# Design review: an antibody Fv against a bacterial DUF4160 domain-containing protein

Target sequence: MPTVLRKNGFRFHFYFADEFEPPHIHVEKGGNGCKFWLQPIGLSRNEGFKQHELNKIYHIIEENHGQLLAAWRTRFGHL

Starting Fv, with each chain numbered sequentially: VH: QVQLQQPGAELVKPGASVKLSCKASGYSGGMFYIHWVKQRPGHGLEWIGEISLKRGGANYNEKIQKKATLTADKSSSTAFMQLSSLTSEDSAVYYCARDDHTNPLDVWGAGTTVTVSS VL: DILLTQSPAILSVSPGERVSFSCRASQSVIRILHWYQQRTNGSPRLLIKYAKYLASGIPSRFSGSGSGTDFTLSINSVESEDIANYYCQQFFEFGATFGSGTKLEIK

The predicted pose of the binder on its target:
Amino acid sequence: MPTVLRKNGFRFHFYFADEFEPPHIHVEKGGNGCKFWLQPIGLSRNEGFKQHELNKIYHIIEENHGQLLAAWRTRFGHL
Amino acid sequence: QVQLQQPGAELVKPGASVKLSCKASGYSGGMFYIHWVKQRPGHGLEWIGEISLKRGGANYNEKIQKKATLTADKSSSTAFMQLSSLTSEDSAVYYCARDDHTNPLDVWGAGTTVTVSS
Amino acid sequence: DILLTQSPAILSVSPGERVSFSCRASQSVIRILHWYQQRTNGSPRLLIKYAKYLASGIPSRFSGSGSGTDFTLSINSVESEDIANYYCQQFFEFGATFGSGTKLEIK
Repeated sequence: MPTVLRKNGFRFHFYFADEFEPPHIHVEKGGNGCKFWLQPIGLSRNEGFKQHELNKIYHIIEENHGQLLAAWRTRFGHL
Repeated sequence: QVQLQQPGAELVKPGASVKLSCKASGYSGGMFYIHWVKQRPGHGLEWIGEISLKRGGANYNEKIQKKATLTADKSSSTAFMQLSSLTSEDSAVYYCARDDHTNPLDVWGAGTTVTVSS
Repeated sequence: DILLTQSPAILSVSPGERVSFSCRASQSVIRILHWYQQRTNGSPRLLIKYAKYLASGIPSRFSGSGSGTDFTLSINSVESEDIANYYCQQFFEFGATFGSGTKLEIK
């Protein structure tokens, strides 16, 4: 799975997606994972991250939002 | 093609616990979630929670009293829901449904009818 | 906390008529809203995903529209096999929320 961003030990990556899915990003660190929507930013699913970790992830997504959306558009050709 | 197998019925006494199973078959081992949904007779659908068959992480409906504990056995591709401290209000059909993060709840089990009676 | 309100509770129509089901969210779910059909004594069945995309195997007489807070499921020519309860569901925030449901009856 292509990595889009690495920050503070978190790996931000895409997963296989239907062409009709809204923009989103998967995040992993250690054995934990989550999924965030990008338009607008919102937690979709959490697999083991604590709330303070989710808050850090949210902030990283906010700071890199344009990069993440551009990478989505390049990979899947839509918004 | 994915199928979900649930036992048809469970009869239990008030105050007891029951462990419901949902066995997945016919999947290729991708990202895969099992959701649990409660339906009392004459009522709509109530989401209980979800569990990842890959990672084992569970999320629960925070708006309702927690009665459920979700677990999974990866080796058998089986999700479990344990319901505790049962009352007559827990008498319902309990469905499991799969979610591969692309197709939400596109495969459903037939449901397990839980009857809480003395 | 997202509340989904479906209206009306019961729709009663003649065969061949167009019918529409309304679902309103208490806050925006963008387009992370799905529709399910449940026939009497049956399990729910996915009809529409992400507000407007037909699920696999669903007849083209079904369609969906909307975004944000207001969503509509439509059947352009109702058939007797469409007698069922219809539920909307959001997946935008952690966890799912189902609407209260709308029962479709055929006159």

All structures and binding effects described here are computed predictions, and none come from measurements.

## Round 1

With heavy Y33S/T102F, the Fv is predicted to bind far more weakly than the incumbent, here the starting design. Heavy Tyr33 in CDR-H1 lies against target Arg45 and Glu47 and hydrogen-bonds to the latter, while heavy Thr102 in CDR-H3 meets target Asp18 and Glu21. The variant cannot be placed reliably on the target. Losing the tyrosine ring or crowding an acidic loop with phenylalanine could each be responsible.

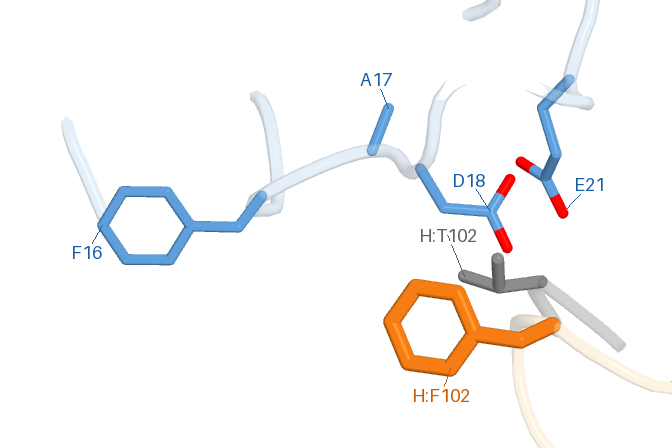
Heavy T102F near target Ala17, Asp18 and Glu21, with the old side chain gray, the new one orange and the target blue. Throughout, dashed lines are the polar contacts of just the one model drawn; a bond that most other predictions lack is treated as absent in the text.

## Round 2

In the heavy S52D/R55W mutant, predicted binding is greatly diminished. Heavy Arg55 in CDR-H2 forms salt bridges with target Glu28 and Glu47 and hydrogen-bonds to the Gly31 backbone; heavy Ser52 just grazes Glu47. Again no dependable complex emerges. Removing a positive charge while adding a negative one probably suits these glutamates poorly.

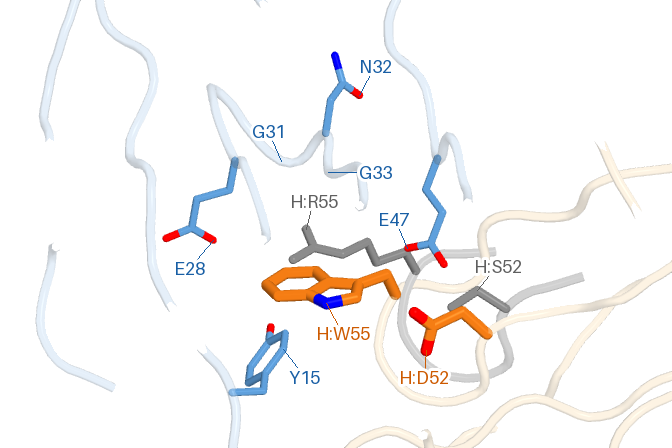
Heavy S52D/R55W with target Glu28, Gly31 and Glu47.

## Round 3

The predicted effect of heavy D99E/light F94T on binding is positive. Heavy Glu99 in CDR-H3 keeps the aspartate's salt bridge to target Arg45. In CDR-L3, light Phe94 only brushes target Leu43 and Ser44, whereas threonine hydrogen-bonds to the Ser44 backbone. That bond or glutamate's longer reach may help, although heavy Thr102 loses its packing on target Glu21. Both substitutions are carried forward.

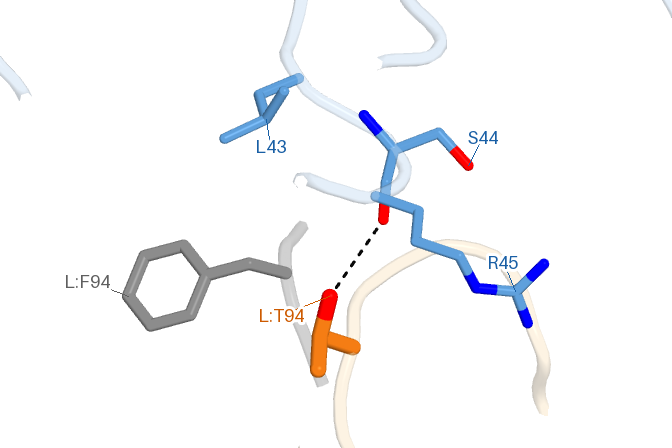
Light F94T beside target Leu43, Ser44 and Arg45.

## Round 4

With light I32V, the Fv is expected to bind more strongly than the incumbent. Like isoleucine, valine at this CDR-L1 position rests on target Pro22 and Trp37. Light Arg31 gains a hydrogen bond to the target Glu21 backbone, while heavy His101 leaves target Tyr15. The smaller hydrophobic side chain may let the loop settle more comfortably. Valine is retained.

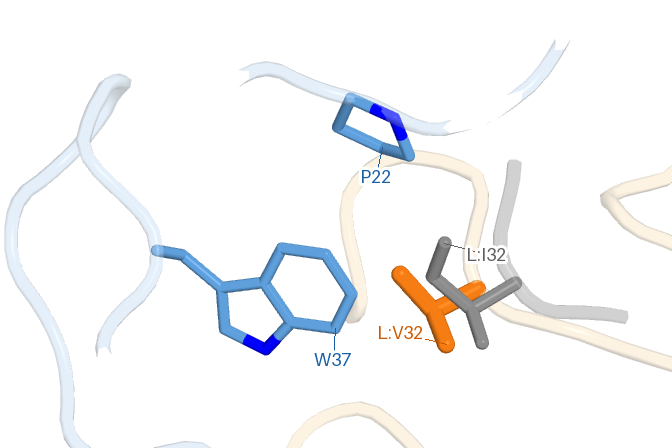
Light I32V with target Pro22 and Trp37.

## Round 5

In the heavy R55A/light K49R mutant, modelled binding is diminished. Alanine gives up heavy Arg55's salt bridge to target Glu28 and its packing on Asn32, Gly33 and Glu47. Heavy Ser52 also loses the hydrogen bond it makes to Glu47 in the incumbent. At light framework position 49, arginine lies more fully against target Phe20 than lysine does, apparently without compensating.

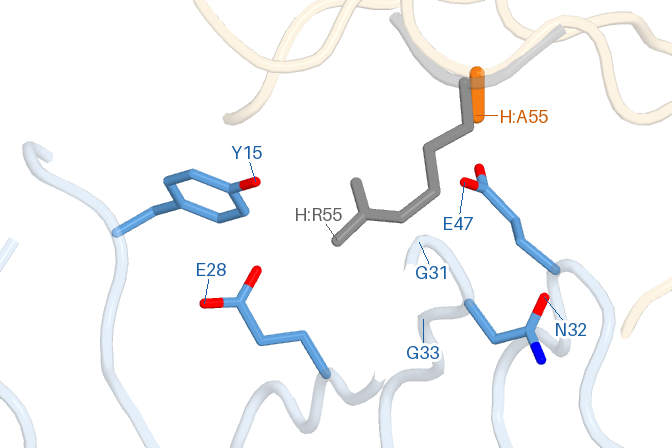
Heavy R55A with target Glu28, Asn32, Gly33 and Glu47.

## Round 6

The computed effect of heavy Y33N/light V32N on binding is strongly negative. Asparagine replaces both the ring against target Arg45 and Glu47 and the hydrophobic group against Pro22 and Trp37. No trustworthy binding geometry is found. A small polar amide is plausibly a poor packing substitute at either site, but their contributions cannot be separated.

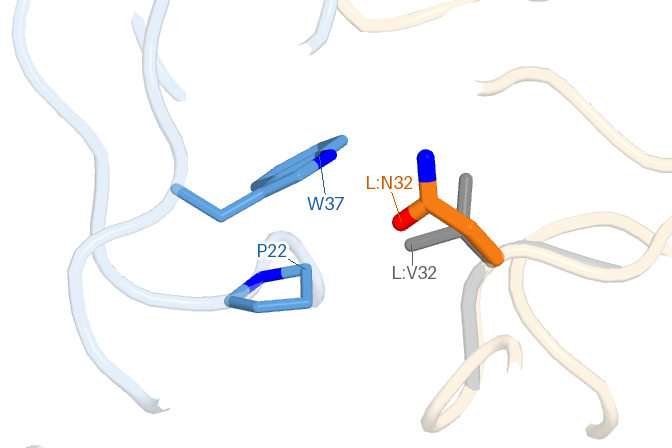
Light V32N, laid onto the earlier design's pose, with target Pro22 and Trp37.

## Round 7

With heavy N59S/light Y50N, the Fv is predicted to bind far more weakly than the incumbent. The shorter serine loses the hydrogen bond from heavy Asn59, in CDR-H2, to the target Asn46 backbone. In CDR-L2, light Tyr50 hydrogen-bonds to target Glu21 and covers Glu21 and Pro22; asparagine meets Phe20 and Glu21 but gives up both the bond and the proline. Heavy Ser52 and light Arg31 lose hydrogen bonds too, suggesting a wider loosening.

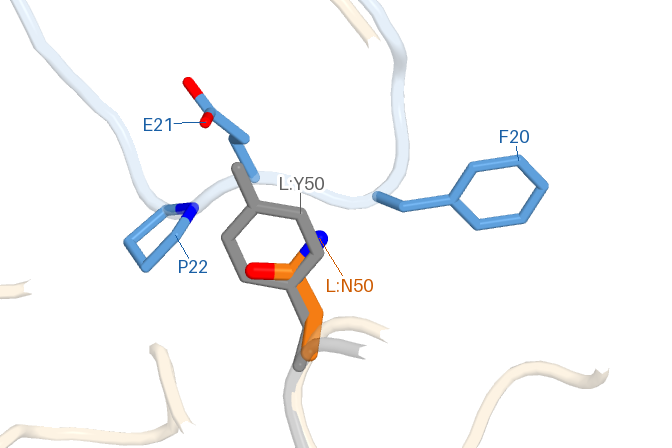
Light Y50N beside target Phe20, Glu21 and Pro22.

## Round 8

In the heavy S52G/K54R mutant, predicted binding is roughly preserved. Within CDR-H2, glycine drops Ser52's hydrogen bond to target Glu47, while arginine maintains Lys54's bond to target Tyr15. Heavy Met31 gains packing on target Tyr15 and His26. The serine hydroxyl seems dispensable in this combination. The incumbent stays.

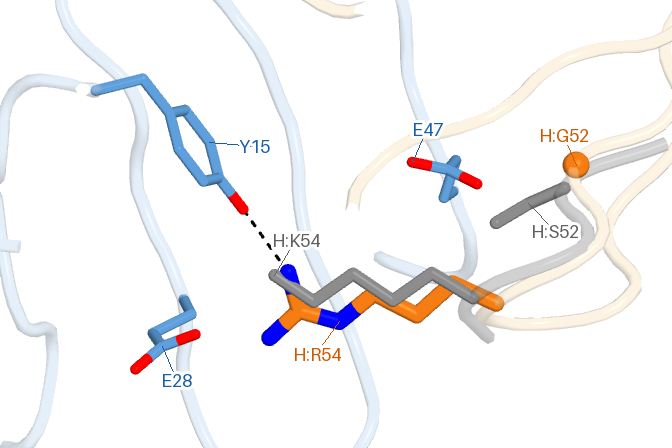
Heavy S52G/K54R with target Tyr15, Glu28 and Glu47.

## Round 9

The modelled effect of light I30S/F91H on binding is about neutral. In CDR-L1, serine abandons Ile30's packing on target Pro22 and only skims Gln39. In CDR-L3, Phe91 has marginal contact with target Trp37 and Ser44, whereas histidine hydrogen-bonds to Arg45. The gain and loss may cancel, or both may be minor. Neither substitution is kept.

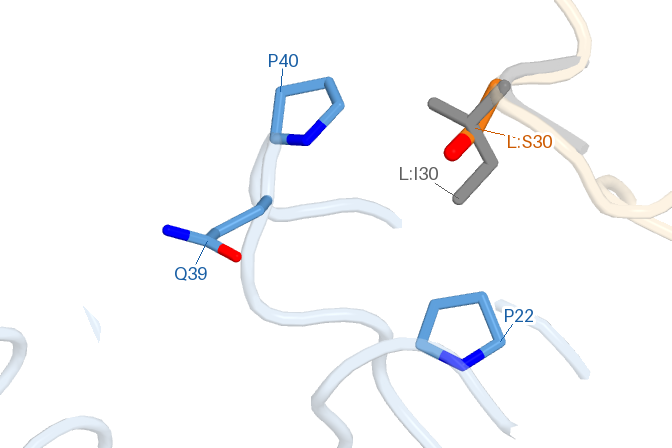
Light I30S near target Pro22, Gln39 and Pro40.

## Round 10

With heavy Y33I/E99D, the Fv is expected to bind more weakly than the incumbent. Isoleucine still meets target Arg45 but loses the tyrosine's packing and hydrogen bond with Glu47. The restored aspartate keeps the Arg45 salt bridge, and heavy Lys54 loses its bond to target Tyr15. Hydrophobic bulk alone seems insufficient at heavy 33, though undoing D99E may also cost something.

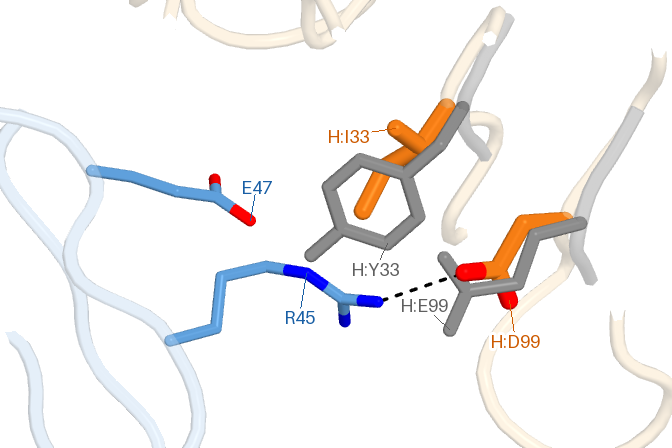
Heavy Y33I/E99D with target Arg45 and Glu47.

## Round 11

In the light F92N mutant, computed binding is sharply diminished. Light Phe92 in CDR-L3 packs against target Trp37 and hydrogen-bonds to it through its own backbone. Asparagine does neither, merely brushing Ser44, and light Thr94 loses its bond to the Ser44 backbone. Light Ile30 picks up contact with Trp37, without rescuing the prediction. Since asparagine could in principle make the same backbone bond, the ring probably holds the loop in position.

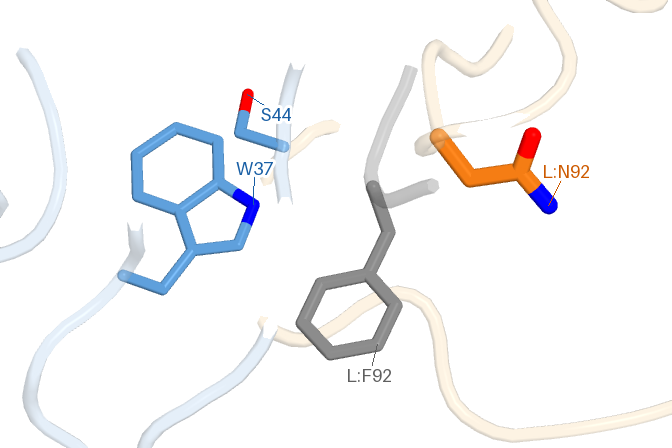
Light F92N with target Trp37 and Ser44.

## Round 12

The predicted effect of heavy K54T/light Y50F on binding is essentially neutral. Threonine loses heavy Lys54's hydrogen bond to target Tyr15, while heavy Met31 gains packing on Tyr15 and His26. Light Phe50 cannot hydrogen-bond to target Glu21 but covers Phe20, Glu21 and Pro22. Read alongside round 7, this suggests that the ring matters more than the hydroxyl at light 50. The incumbent is unchanged.

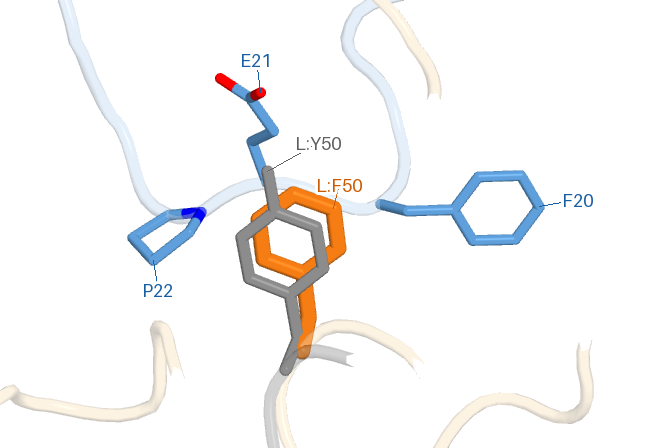
Light Y50F against target Phe20, Glu21 and Pro22.

## Round 13

With heavy Y33R/R55L, the Fv is modelled to bind far more weakly than the incumbent. Heavy Arg33 forms a salt bridge with target Glu47, but also brings positive charge close to target Arg45. Heavy Leu55 still touches Glu47 while losing the Glu28 salt bridge and the packing on Asn32 and Gly33. Repulsion and lost contacts probably outweigh the new charge pair.

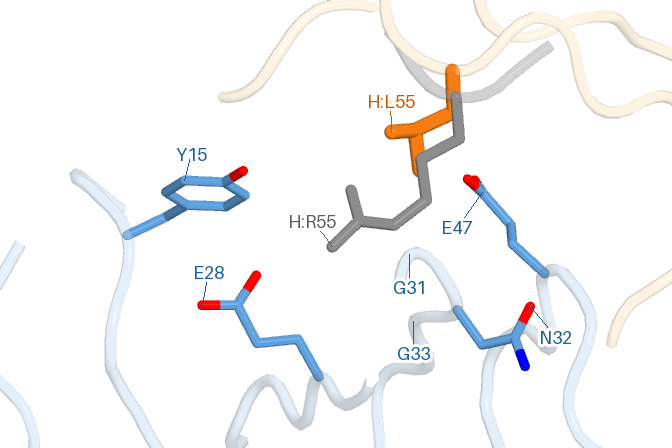
Heavy R55L with target Glu28, Asn32, Gly33 and Glu47.

## Round 14

In the heavy G56L/G57V mutant, predicted binding is enhanced. Neither CDR-H2 glycine has a persistent target contact, nor does the new Leu56, but Val57 rests against target Glu47. Heavy Met31 gains packing on target Tyr15 and His26 and a backbone hydrogen bond to Tyr15, while heavy Lys54 loses its Tyr15 bond. The added packing or a less flexible loop may explain the gain. Both substitutions enter the incumbent.

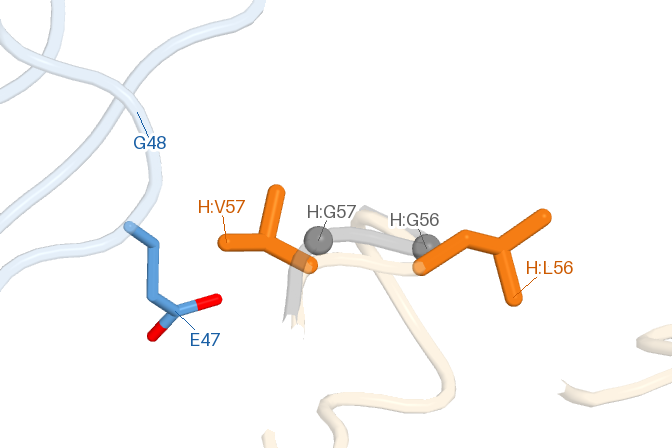
Heavy G56L/G57V near target Glu47 and Gly48.

## Round 15

The computed effect of heavy P104Y on binding is positive. Proline at this CDR-H3 position makes no lasting target contact, whereas tyrosine packs against target Asp18 and hydrogen-bonds to it. Heavy Tyr33 and Asp100 gain hydrogen bonds to target Arg45 and Tyr15 respectively, and heavy His101 meets His26 as heavy Met31 withdraws. Tyrosine's reach and hydroxyl plausibly suit the aspartate, and removing proline may also reshape the loop. The substitution is carried forward.

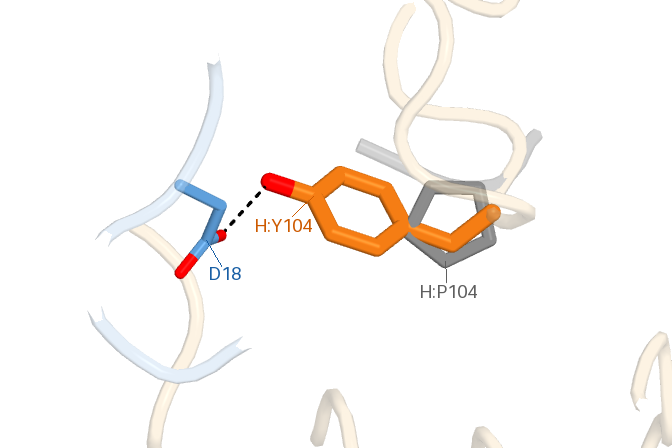
Heavy P104Y with target Asp18.

## Round 16

With light I30H/R31K, the Fv is expected to bind about as strongly as the incumbent. Histidine trades Ile30's contact with target Pro22 for Pro40, which light Phe92 also reaches. Lysine loses Arg31's packing on Pro22 and its hydrogen bond to the target Phe20 backbone. This part of CDR-L1 appears tolerant, consistent with round 9. Neither substitution is adopted.

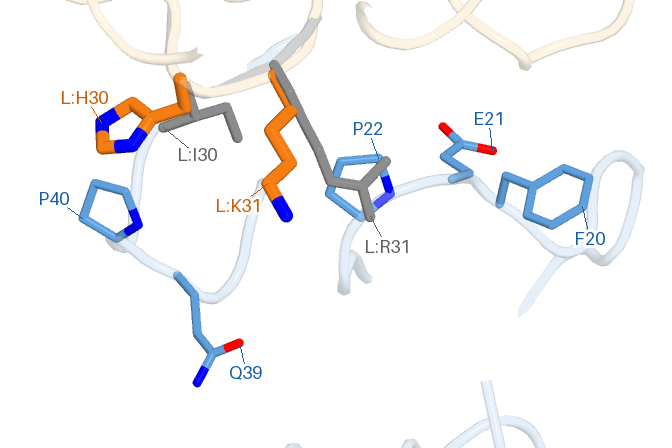
Light I30H/R31K near target Phe20, Pro22 and Pro40.

## Round 17

In the heavy H35D/R55S mutant, modelled binding is diminished. Heavy His35 only grazes target Arg45, and aspartate makes no stable contact despite its complementary charge. Heavy Ser55 hydrogen-bonds to target Glu47 but cannot reproduce arginine's salt bridges to Glu28 and Glu47 or its bond to the Gly31 backbone. CDR-H3 also loses contacts with target Tyr15, Asp18 and His26. Arginine's length and charge are probably missed, though H35D may share responsibility.

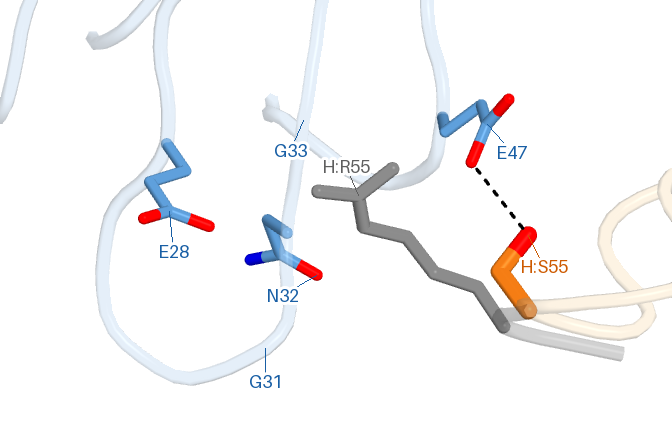
Heavy R55S with target Glu28, Gly31 and Glu47.

## Round 18

The predicted effect of heavy D100T/light F91H on binding is about neutral. Threonine loses heavy Asp100's hydrogen bond to target Tyr15, but heavy Lys54 forms one instead. Light His91 packs against target Arg45, which phenylalanine only skims, and light Thr94 bonds to the target Asn46 backbone. Packing on target Ala17 and Asp18 recedes, so gains and losses may balance. The incumbent stands.

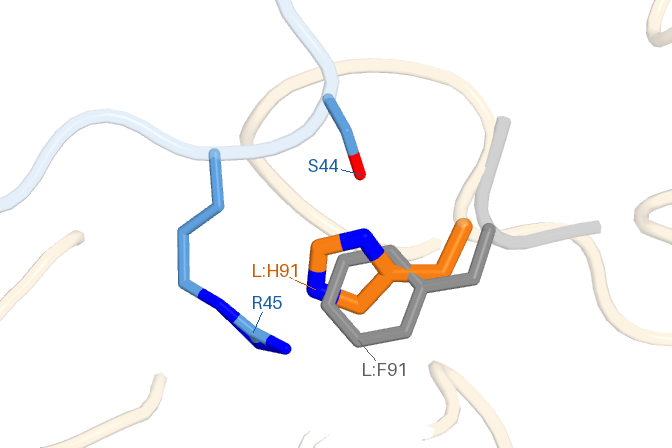
Light F91H beside target Ser44 and Arg45.

## The best design

The round 15 design is the best overall, carrying heavy G56L/G57V/D99E/P104Y and light I32V/F94T. It is predicted to bind far more strongly than the starting Fv, and its interface is modelled with confidence.

Final sequence: VH: QVQLQQPGAELVKPGASVKLSCKASGYSGGMFYIHWVKQRPGHGLEWIGEISLKRLVANYNEKIQKKATLTADKSSSTAFMQLSSLTSEDSAVYYCAREDHTNYLDVWGAGTTVTVSS VL: DILLTQSPAILSVSPGERVSFSCRASQSVIRVLHWYQQRTNGSPRLLIKYAKYLASGIPSRFSGSGSGTDFTLSINSVESEDIANYYCQQFFETGATFGSGTKLEIK

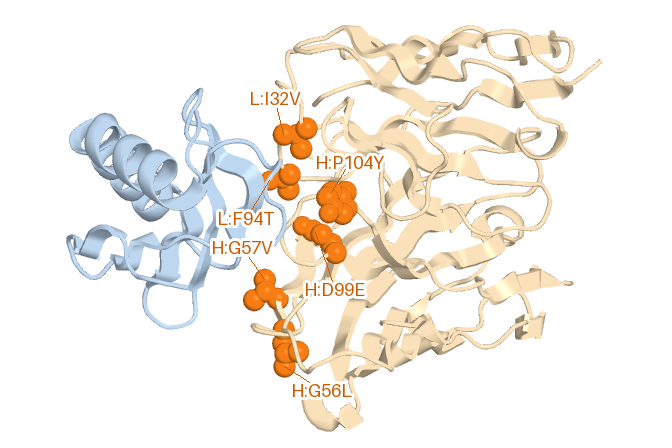
The final complex, with the target pale blue, the binder pale orange and side chains that differ from the start as orange spheres.

## What this target wants from a binder

Along the strand bearing target Arg45 and Glu47, the predictions favor matched charges and an aromatic ring. Heavy Glu50 and Glu99 pair with Arg45, heavy Arg55 spans Glu28 and Glu47, and heavy Tyr33 packs and hydrogen-bonds with both Arg45 and Glu47. Every variant replacing Tyr33 or Arg55 ranks lower, although each carries a second substitution. Heavy Val57 and Asn59 and light Thr94 add packing and bonds to the target backbone along this strand.

At target Trp37, the predictions favor phenylalanine at light 92, supported by a compact valine at light 32. The loop from target Asp18 to Pro22 suits aromatic side chains: tyrosine at heavy 104, and tyrosine or phenylalanine at light 50. Heavy 52, 54 and 100 and light 30, 31 and 91 appear more forgiving in the combinations tried.

The predictions argue against small polar replacements for the main packing residues, against positive charge beside target Arg45, and against removing the arginine that reaches target Glu28 and Glu47.